The target is an archaeal cobalt chelatase, possibly a single domain of it.

Target sequence: MDPSVVVCSGCCCGRVDRGHPEVPIDHLNEAWEMYQLGEKVDLTISGCLGPCSMHNVSKLITNNKEIWIGELDRQEHYDAIVSWAIEISQSVYDVKIPEILKSQIFTPDSKYLA

Starting nanobody, numbered sequentially: QVQLVESGGGLVQPGGSLRLSCAASGSISFDVLAGWYRQAPGEQRESVASMFSSGGTNYADSVKGRFTISRDNAKNTVALQMNSLKPEDTAVYYCHAVQIRSYRPTDYWGQGTQVTVSS

Here is the predicted structure of the unmutated complex.
């Protein structure tokens, strides 16, 4: 499986009306274009990813791993996602999850796992 | 003013060692991506060593085992320890940083420091 980032944009994500920040979709697309990250790491803007109790969520996908991160309520969380993608685009070995994102990792209900 | 300033270059005999240092000023940090590139006359600039936010490192094959990149967050510096130097390491060495602000990655480059390995 090619490395990818899947970012939630629907249902429970980006609910400013509920005090949660917008998902920075335009900024993420711009960063991917600027650094040509799409050559090595796919960016997918998905609708609903399911786990609504975690609000803004994303998936980081590497090889045979799928890592769910949620409660993405700070700019630094998304900056870390971009940093992770840059490292994958320039690395020849397994890339570790940035420290700021480790506390955001969660295990979704099995119904959301494929 | 936002700057990266290299130091530690010079003339050294083959087999010798040098330690390059790079200090960041202003709002630049080495937290996201810090690296060293080099360019010999008539050649393209090439990556030598990189250090990422994860703590991971990457080295050019030609320098593996001889060069070590390190970072000092308290001093806001990144260093390149260069051991067992060879004439082929002769180049201008450039400090590099990537910083992400408001989701936008930006590259910063130093002015370079000359390393000459000559018998």
């Amino acid at each position: 499986m090619d490395p990818s980032v899947v970012v939630c944009s629907g249902c429970c994500c980006g609910r400013v009306d509920r005090g949660h920040p917008e998902v920075p979709i335009d900024h993420l697309n711009e960063a991917w274009e600027m650094y040509q990250l799409g050559e090595k790491v796919d960016l997918t803007i998905s609708g609903c990813l399911g786990p609504c109790s975690m609000h803004n969520v994303s998936k980081l996908i590497t090889n045979n791993k799928e890592i769910w991160i949620g409660e993405l309520d700070r700019q630094e969380h998304y900056d870390a996602i971009v940093s992770w993608a840059i490292e994958i685009s320039q690395s020849v070995y397994d890339v570790k999850i940035p420290e700021i994102l480790k506390s955001q990792i969660f295990t979704p209900d099995s119904k959301y796992l494929a | 003013q936002v700057q990266l300033v290299e130091s530690g270059g010079g003339l050294v005999q083959p087999g010798g060692s040098l330690r390059l240092s790079c200090a960041a000023s202003g709002s630049i940090s080495f937290d996201v991506l810090a690296g060293w590139y080099r360019q010999a006359p008539g050649e393209q600039r090439e990556s030598v060593a990189s250090m990422f936010s994860s703590g991971g490192t990457n080295y050019a094959d030609s320098v593996k085992g001889r060069f070590t990149i390190s970072r000092d967050n308290a001093k806001n510096t990144v260093a390149l320890q260069m051991n067992s130097l060879k004439p082929e390491d002769t180049a201008v060495y450039y400090c590099h940083a990537v910083q992400i602000r408001s989701y936008r990655p930006t590259d910063y480059w130093g002015q370079g420091t000359q390393v000459t390995v000559s018998s």

All structures and changes in binding described here were predicted, not measured.

## Candidate 1

The binder's Gly56 went to Ser and Ile100 to Leu. Gly56, in CDR2, had grazed target Glu87, while Ile100, in CDR3, lay against target Asp79, Val82 and Ser83. Predicted affinity was lower, so the starting design remained the parent, the best so far. No reliable binding pose emerged to show why.

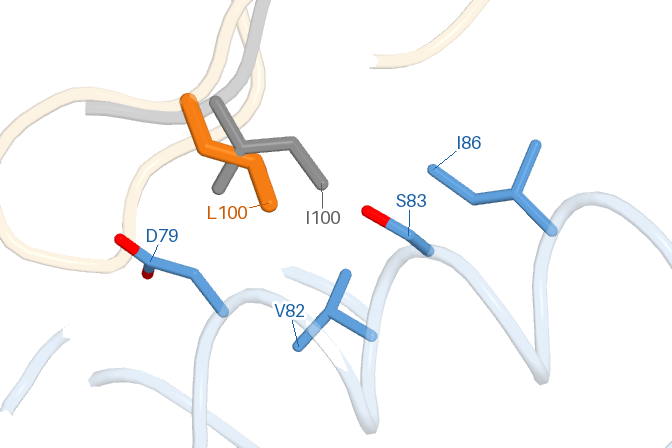
Ile100 to Leu, with the old side chain gray, the new one orange, and target Asp79, Val82, Ser83 and Ile86 blue. Only one of the repeated predictions is pictured each time, with dashes for its possible hydrogen bonds; some don't hold up in repeat predictions, and the text doesn't count them.

## Candidate 2

The changes were Ser53 to Gly and Pro105 to Leu. Ser53 had hydrogen-bonded to target Ser83, and Pro105 had rested on target Ala31, Met34 and Tyr35. Computed binding went down, and the pose was uncertain. Proline may both stiffen CDR3 and fit this hydrophobic helical surface.

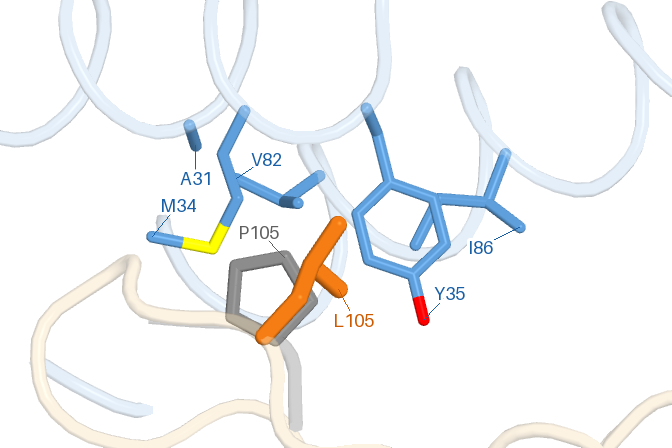
Pro105 to Leu, laid onto the parent's pose near target Ala31, Met34 and Tyr35.

## Candidate 3

Ile100 to Val shortened the side chain facing target Asp79, Val82 and Ser83. Ser102 to Arg replaced a residue that brushed target His27, Gln75 and Asp79. The calculation favored the pair, and this became the parent. Val100 kept isoleucine's contacts and Arg102 leaned on target Gln75, although binder Ser53 lost its hydrogen bond to target Ser83. Valine retains isoleucine's branch next to the backbone and may fit more easily, but either change could have helped.

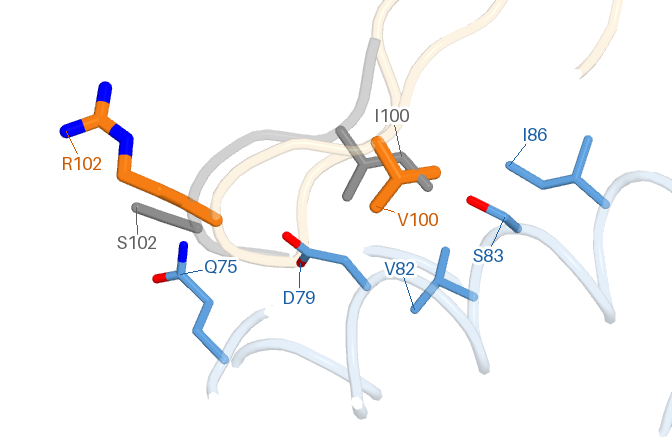
Ile100 to Val and Ser102 to Arg, with target Gln75, Asp79, Val82 and Ser83.

## Candidate 4

Arg101 to Val accompanied Pro105 to Leu. Arg101 had only skimmed target Asp79, whereas Pro105 sat among target Ala31, Met34, Tyr35 and Ile86. Predicted affinity was far lower, with no dependable pose. Losing the proline ring or a positive charge near aspartate could have contributed.

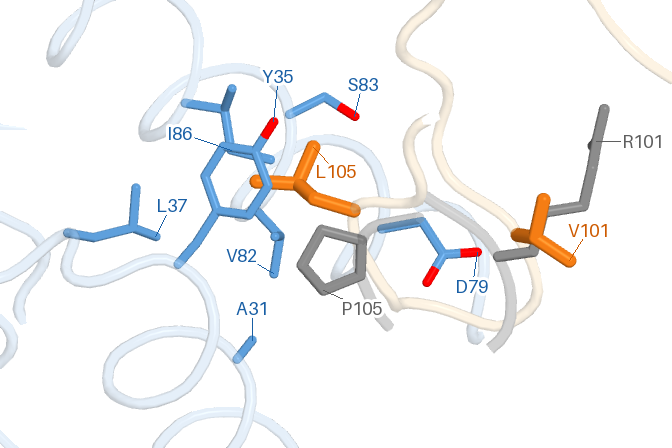
Pro105 to Leu and Arg101 to Val on the parent's pose, near target Ala31, Tyr35, Asp79 and Ile86.

## Candidate 5

Val100 to Phe came with Arg101 to Asn. Valine had contacted target Asp79, Val82 and Ser83, and arginine just reached the same aspartate. Computed binding dropped sharply. The binder could not be placed reliably, perhaps because a phenyl ring is too bulky so close to the helix.

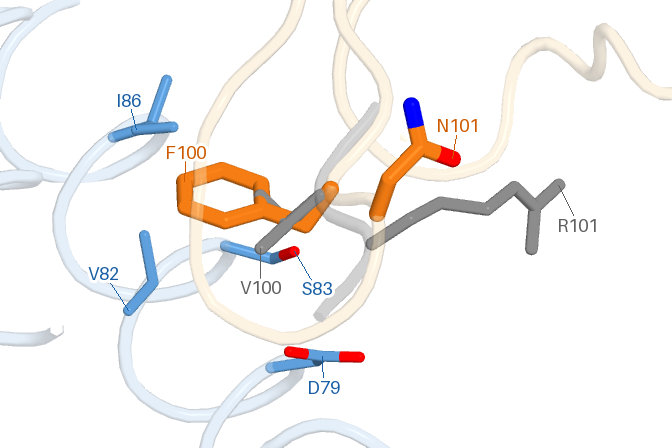
Val100 to Phe and Arg101 to Asn on the parent's pose, beside target Asp79, Val82 and Ser83.

## Candidate 6

In CDR2, Phe52 went to Leu and Ser53 to Asp. The ring had lain across target Glu87 and Gln90, and in this parent Ser53 hydrogen-bonded to that glutamate. The pair was strongly disfavored by the calculation and gave no clear pose. Aspartate may have repelled the glutamate, and leucine lacks a flat packing face.

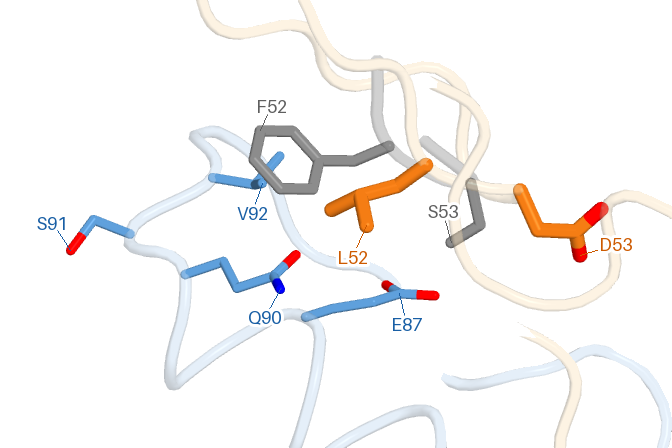
Phe52 to Leu and Ser53 to Asp, with target Glu87 and Gln90.

## Candidate 7

Phe52 to Leu was combined with Pro105 to Leu. The former residue had covered target Glu87 and Gln90, the latter target Ala31, Met34, Tyr35 and Ile86. Predicted affinity fell steeply, and the pose was unresolved. Separate packing sites may have been disturbed at once.

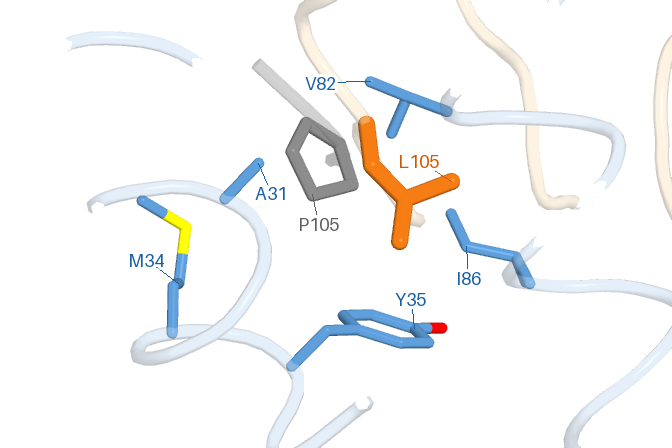
Pro105 to Leu on the parent's pose, among target Ala31, Met34, Tyr35 and Ile86.

## Candidate 8

Leu33 to Ile, in CDR1, joined Arg101 to Asn. Both had made only light contact, Leu33 with target Ile86 and Gln90, and Arg101 with target Asp79. Computed binding went far down, without a trustworthy pose. Such marginal contacts did not explain so large a loss.

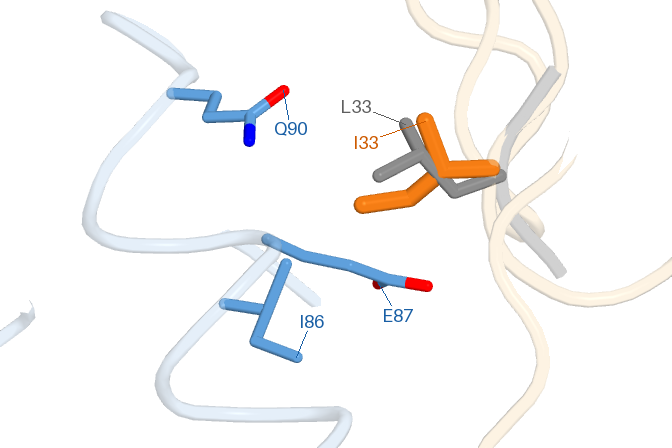
Leu33 to Ile on the parent's pose, near target Ile86, Glu87 and Gln90.

## Candidate 9

The changes were Phe52 to Tyr and Tyr103 to Met. Phe52 had met target Glu87 and Gln90. Tyr103 had nestled against target Pro24, His27, Gln75 and Tyr78, its backbone hydrogen-bonded to target Asp79. The calculation strongly disfavored this candidate. With no reliable pose, the added hydroxyl at 52 and the lost ring at 103 both remained suspects.

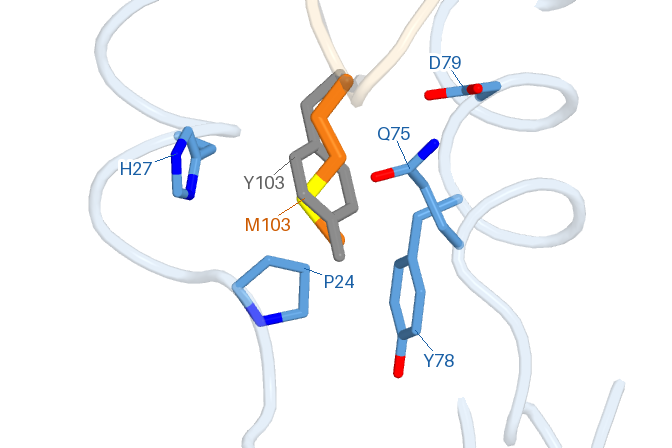
Tyr103 to Met on the parent's pose, with target Pro24, His27, Gln75 and Tyr78.

## Candidate 10

Tyr103 to Arg altered the residue beside target Pro24, His27, Gln75 and Tyr78, and Pro105 to Phe the one on the patch around target Tyr35. Predicted affinity was much lower. No convincing pose formed, possibly because these large replacements could not follow the loop's original fit.

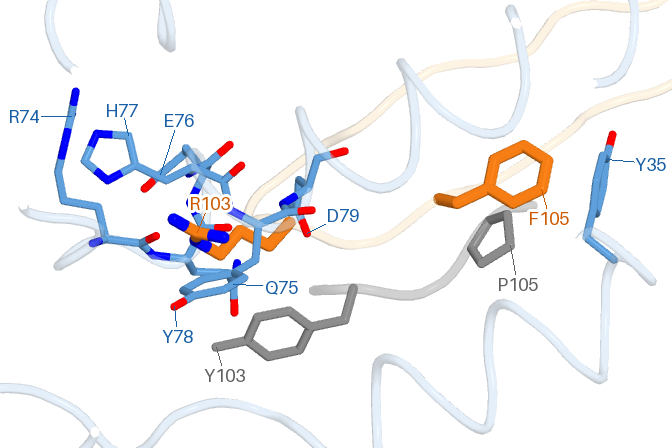
Tyr103 to Arg and Pro105 to Phe on the parent's pose, near target Tyr35, Gln75, Tyr78 and Asp79.

## Candidate 11

Val32 to Leu was paired with Tyr103 to Asn. Val32 had no lasting target contact, while Tyr103 occupied the site by target Pro24 and Tyr78. Computed binding fell greatly, leaving the pose uncertain. Polar asparagine may suit that partly hydrophobic site poorly, or Leu32 may have reshaped CDR1.

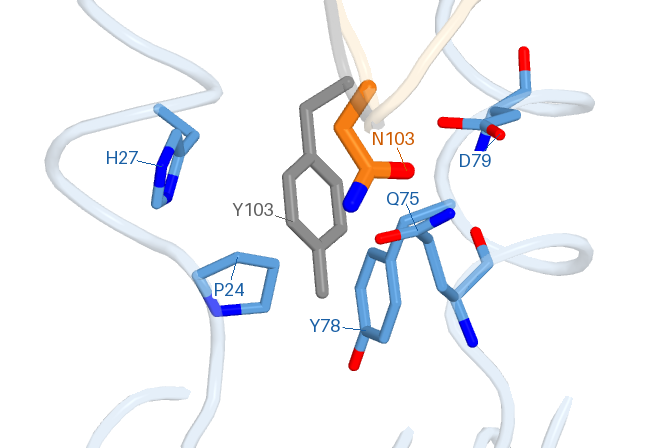
Tyr103 to Asn on the parent's pose, beside target Pro24, His27, Gln75 and Tyr78.

## Candidate 12

Leu33 went to Lys and Tyr103 to Ala. Leucine had grazed target Ile86 and Gln90, and tyrosine had contacted target Pro24, His27, Gln75 and Tyr78. Predicted affinity was higher, and both changes were carried forward.

Lys33 hydrogen-bonded to target Gln90. Ala103 touched target Pro24 and Leu28 and kept the backbone bond to target Asp79. The backbone of binder Arg102 gained a hydrogen bond to target His27, while binder Arg104 left target Met34. Lysine's reach to a polar partner may have helped, as may a small alanine letting the loop settle closer.

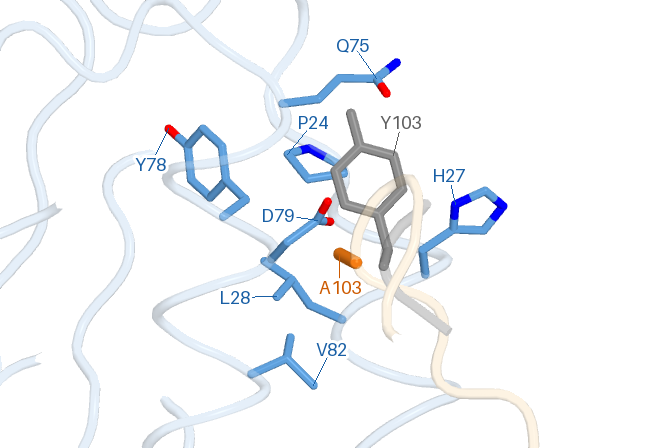
Tyr103 to Ala, with target Pro24, His27, Leu28 and Asp79.

## Candidate 13

Val98 to Leu came with Arg102 to Ser. Val98 had touched target Tyr35. Arg102 had leaned on target Gln75, with backbone hydrogen bonds to target His27 and Asp79. Computed binding went up, making this the parent.

Leu98 spanned target Tyr35 and Ile86, and Ser102 kept the backbone bonds. Binder Asn58 moved its hydrogen bond from the backbone of target Gln90 to target Ser91, and binder Arg104 met target His27. The longer leucine plausibly filled hydrophobic space between the helices, though it was not tested alone.

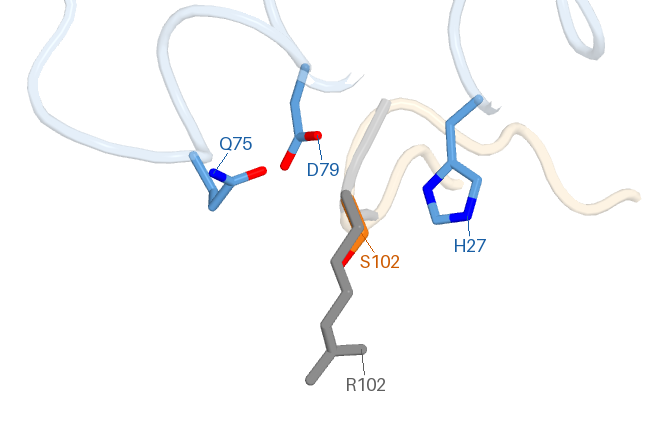
Arg102 to Ser, with target His27, Gln75 and Asp79.

## Candidate 14

Ala34 to Gly and Ser53 to Gly trimmed residues that had no persistent target contact in this parent. Predicted affinity was essentially unchanged, and the parent was kept. Neither glycine engaged the target, and binder Asn58 switched its bond back to the backbone of target Gln90. Both trimmed side chains appeared dispensable here.

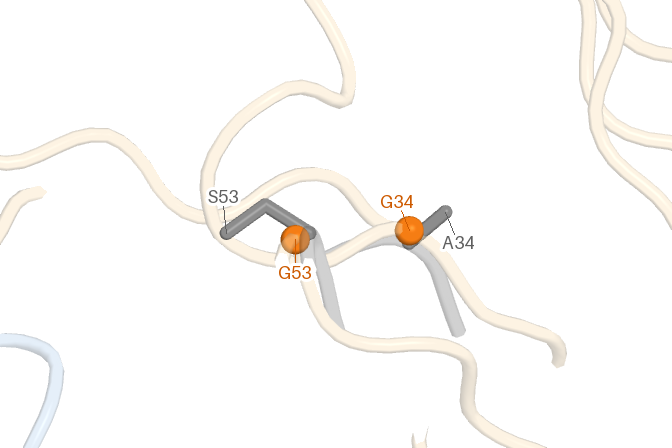
Ala34 to Gly and Ser53 to Gly, with no target residue close enough to draw.

## Candidate 15

Arg104 went to Lys and Asp107 to Asn. Arg104 had rested on target His27, and Asp107 had both hydrogen-bonded to and pressed against target Tyr35. The calculation disfavored the pair. Lys104 scarcely reached the histidine, and Asn107 kept only the hydrogen bond. The lost packing probably outweighed a new contact between binder Ala103 and target His27.

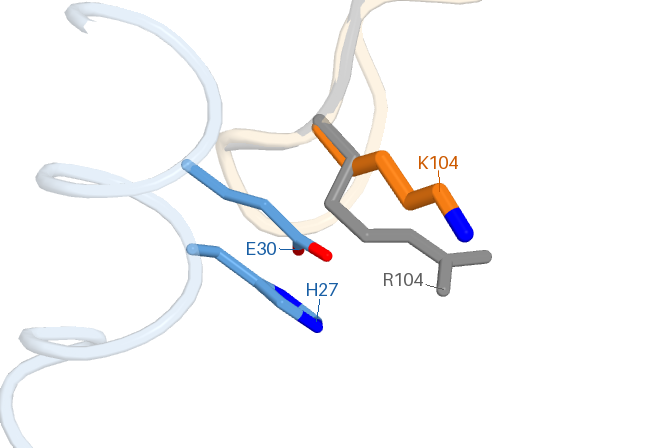
Arg104 to Lys, near target His27 and Glu30.

## Candidate 16

Phe52 to Asn accompanied Gly56 to Ser. Phe52 had covered target Glu87 and Gln90, and Gly56 had brushed target Glu87 and Tyr93. Computed binding went down sharply, with no dependable pose. A small amide may be a poor substitute for the ring, and position 56 may need glycine's flexibility.

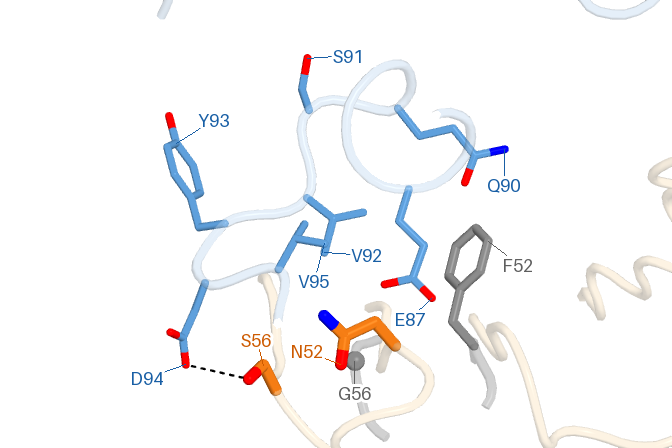
Phe52 to Asn and Gly56 to Ser, with target Glu87, Gln90 and Tyr93.

## Candidate 17

The changes were Val100 to Leu and Ala103 to Tyr. Valine had touched target Asp79 and Val82, and alanine target Pro24, with a backbone bond to that aspartate. Predicted affinity was lower. Leu100 added target Ser83, and Tyr103 regained target His27, Gln75 and Tyr78, but binder Ser102 and Arg104 both lost their hold on that histidine. The larger side chains touched more of the target, yet may have displaced their neighbors.

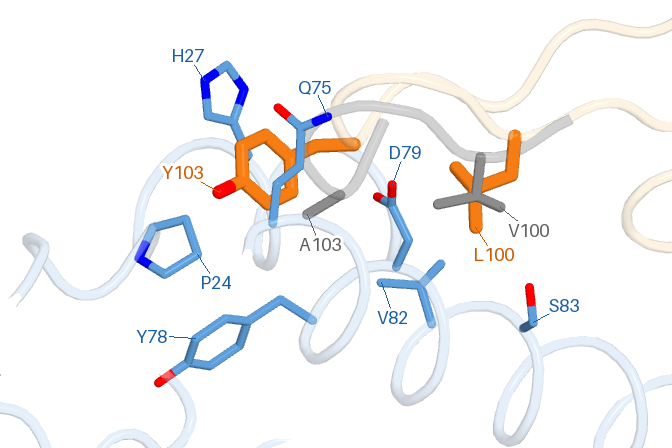
Ala103 to Tyr and Val100 to Leu, with target Pro24, His27, Tyr78, Asp79 and Val82.

## What the target wants

Candidate 13 was the best overall: QVQLVESGGGLVQPGGSLRLSCAASGSISFDVKAGWYRQAPGEQRESVASMFSSGGTNYADSVKGRFTISRDNAKNTVALQMNSLKPEDTAVYYCHALQVRSARPTDYWGQGTQVTVSS

It carried Leu33 to Lys, Val98 to Leu, Ile100 to Val and Tyr103 to Ala, with position 102 back at serine. Its predicted affinity was far higher than the starting design's, and its interface was modelled with moderate confidence.

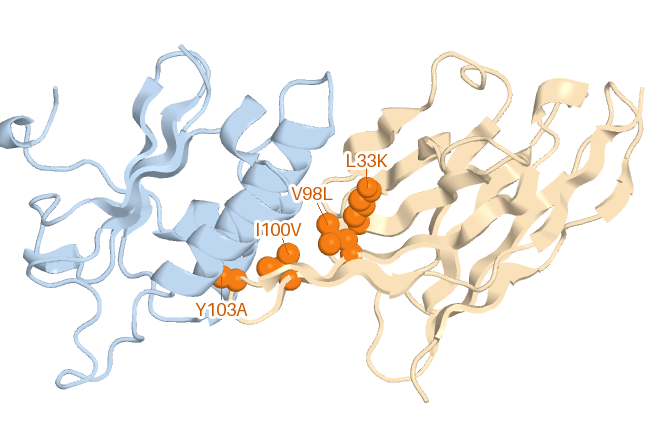
The final complex, with the target pale blue, the binder pale orange and side chains that differ from the start as orange spheres.

The predictions favored a CDR3 fitted closely to the target's helices. Hydrophobic Leu98 and Pro105 covered target Tyr35 and Ile86, and compact Val100 met target Asp79 and Val82. Small Ser102 and Ala103 supplied backbone hydrogen bonds around target His27 and Asp79. Arg104 offered its broad side chain to target His27, and Asp107 a hydrogen bond to target Tyr35.

Elsewhere, the predictions favored aromatic Phe52 over target Glu87 and Gln90, surrounded by polar partners: Lys33 for target Gln90, Ser54 for target Glu87 and Asn58 for target Ser91.

The calculation disfavored every candidate that replaced binder Phe52, Gly56, Arg101 or Pro105, put Leu or Phe at 100, or put Met, Arg or Asn at 103. Because changes always came in pairs, these are patterns to avoid rather than isolated effects of single residues.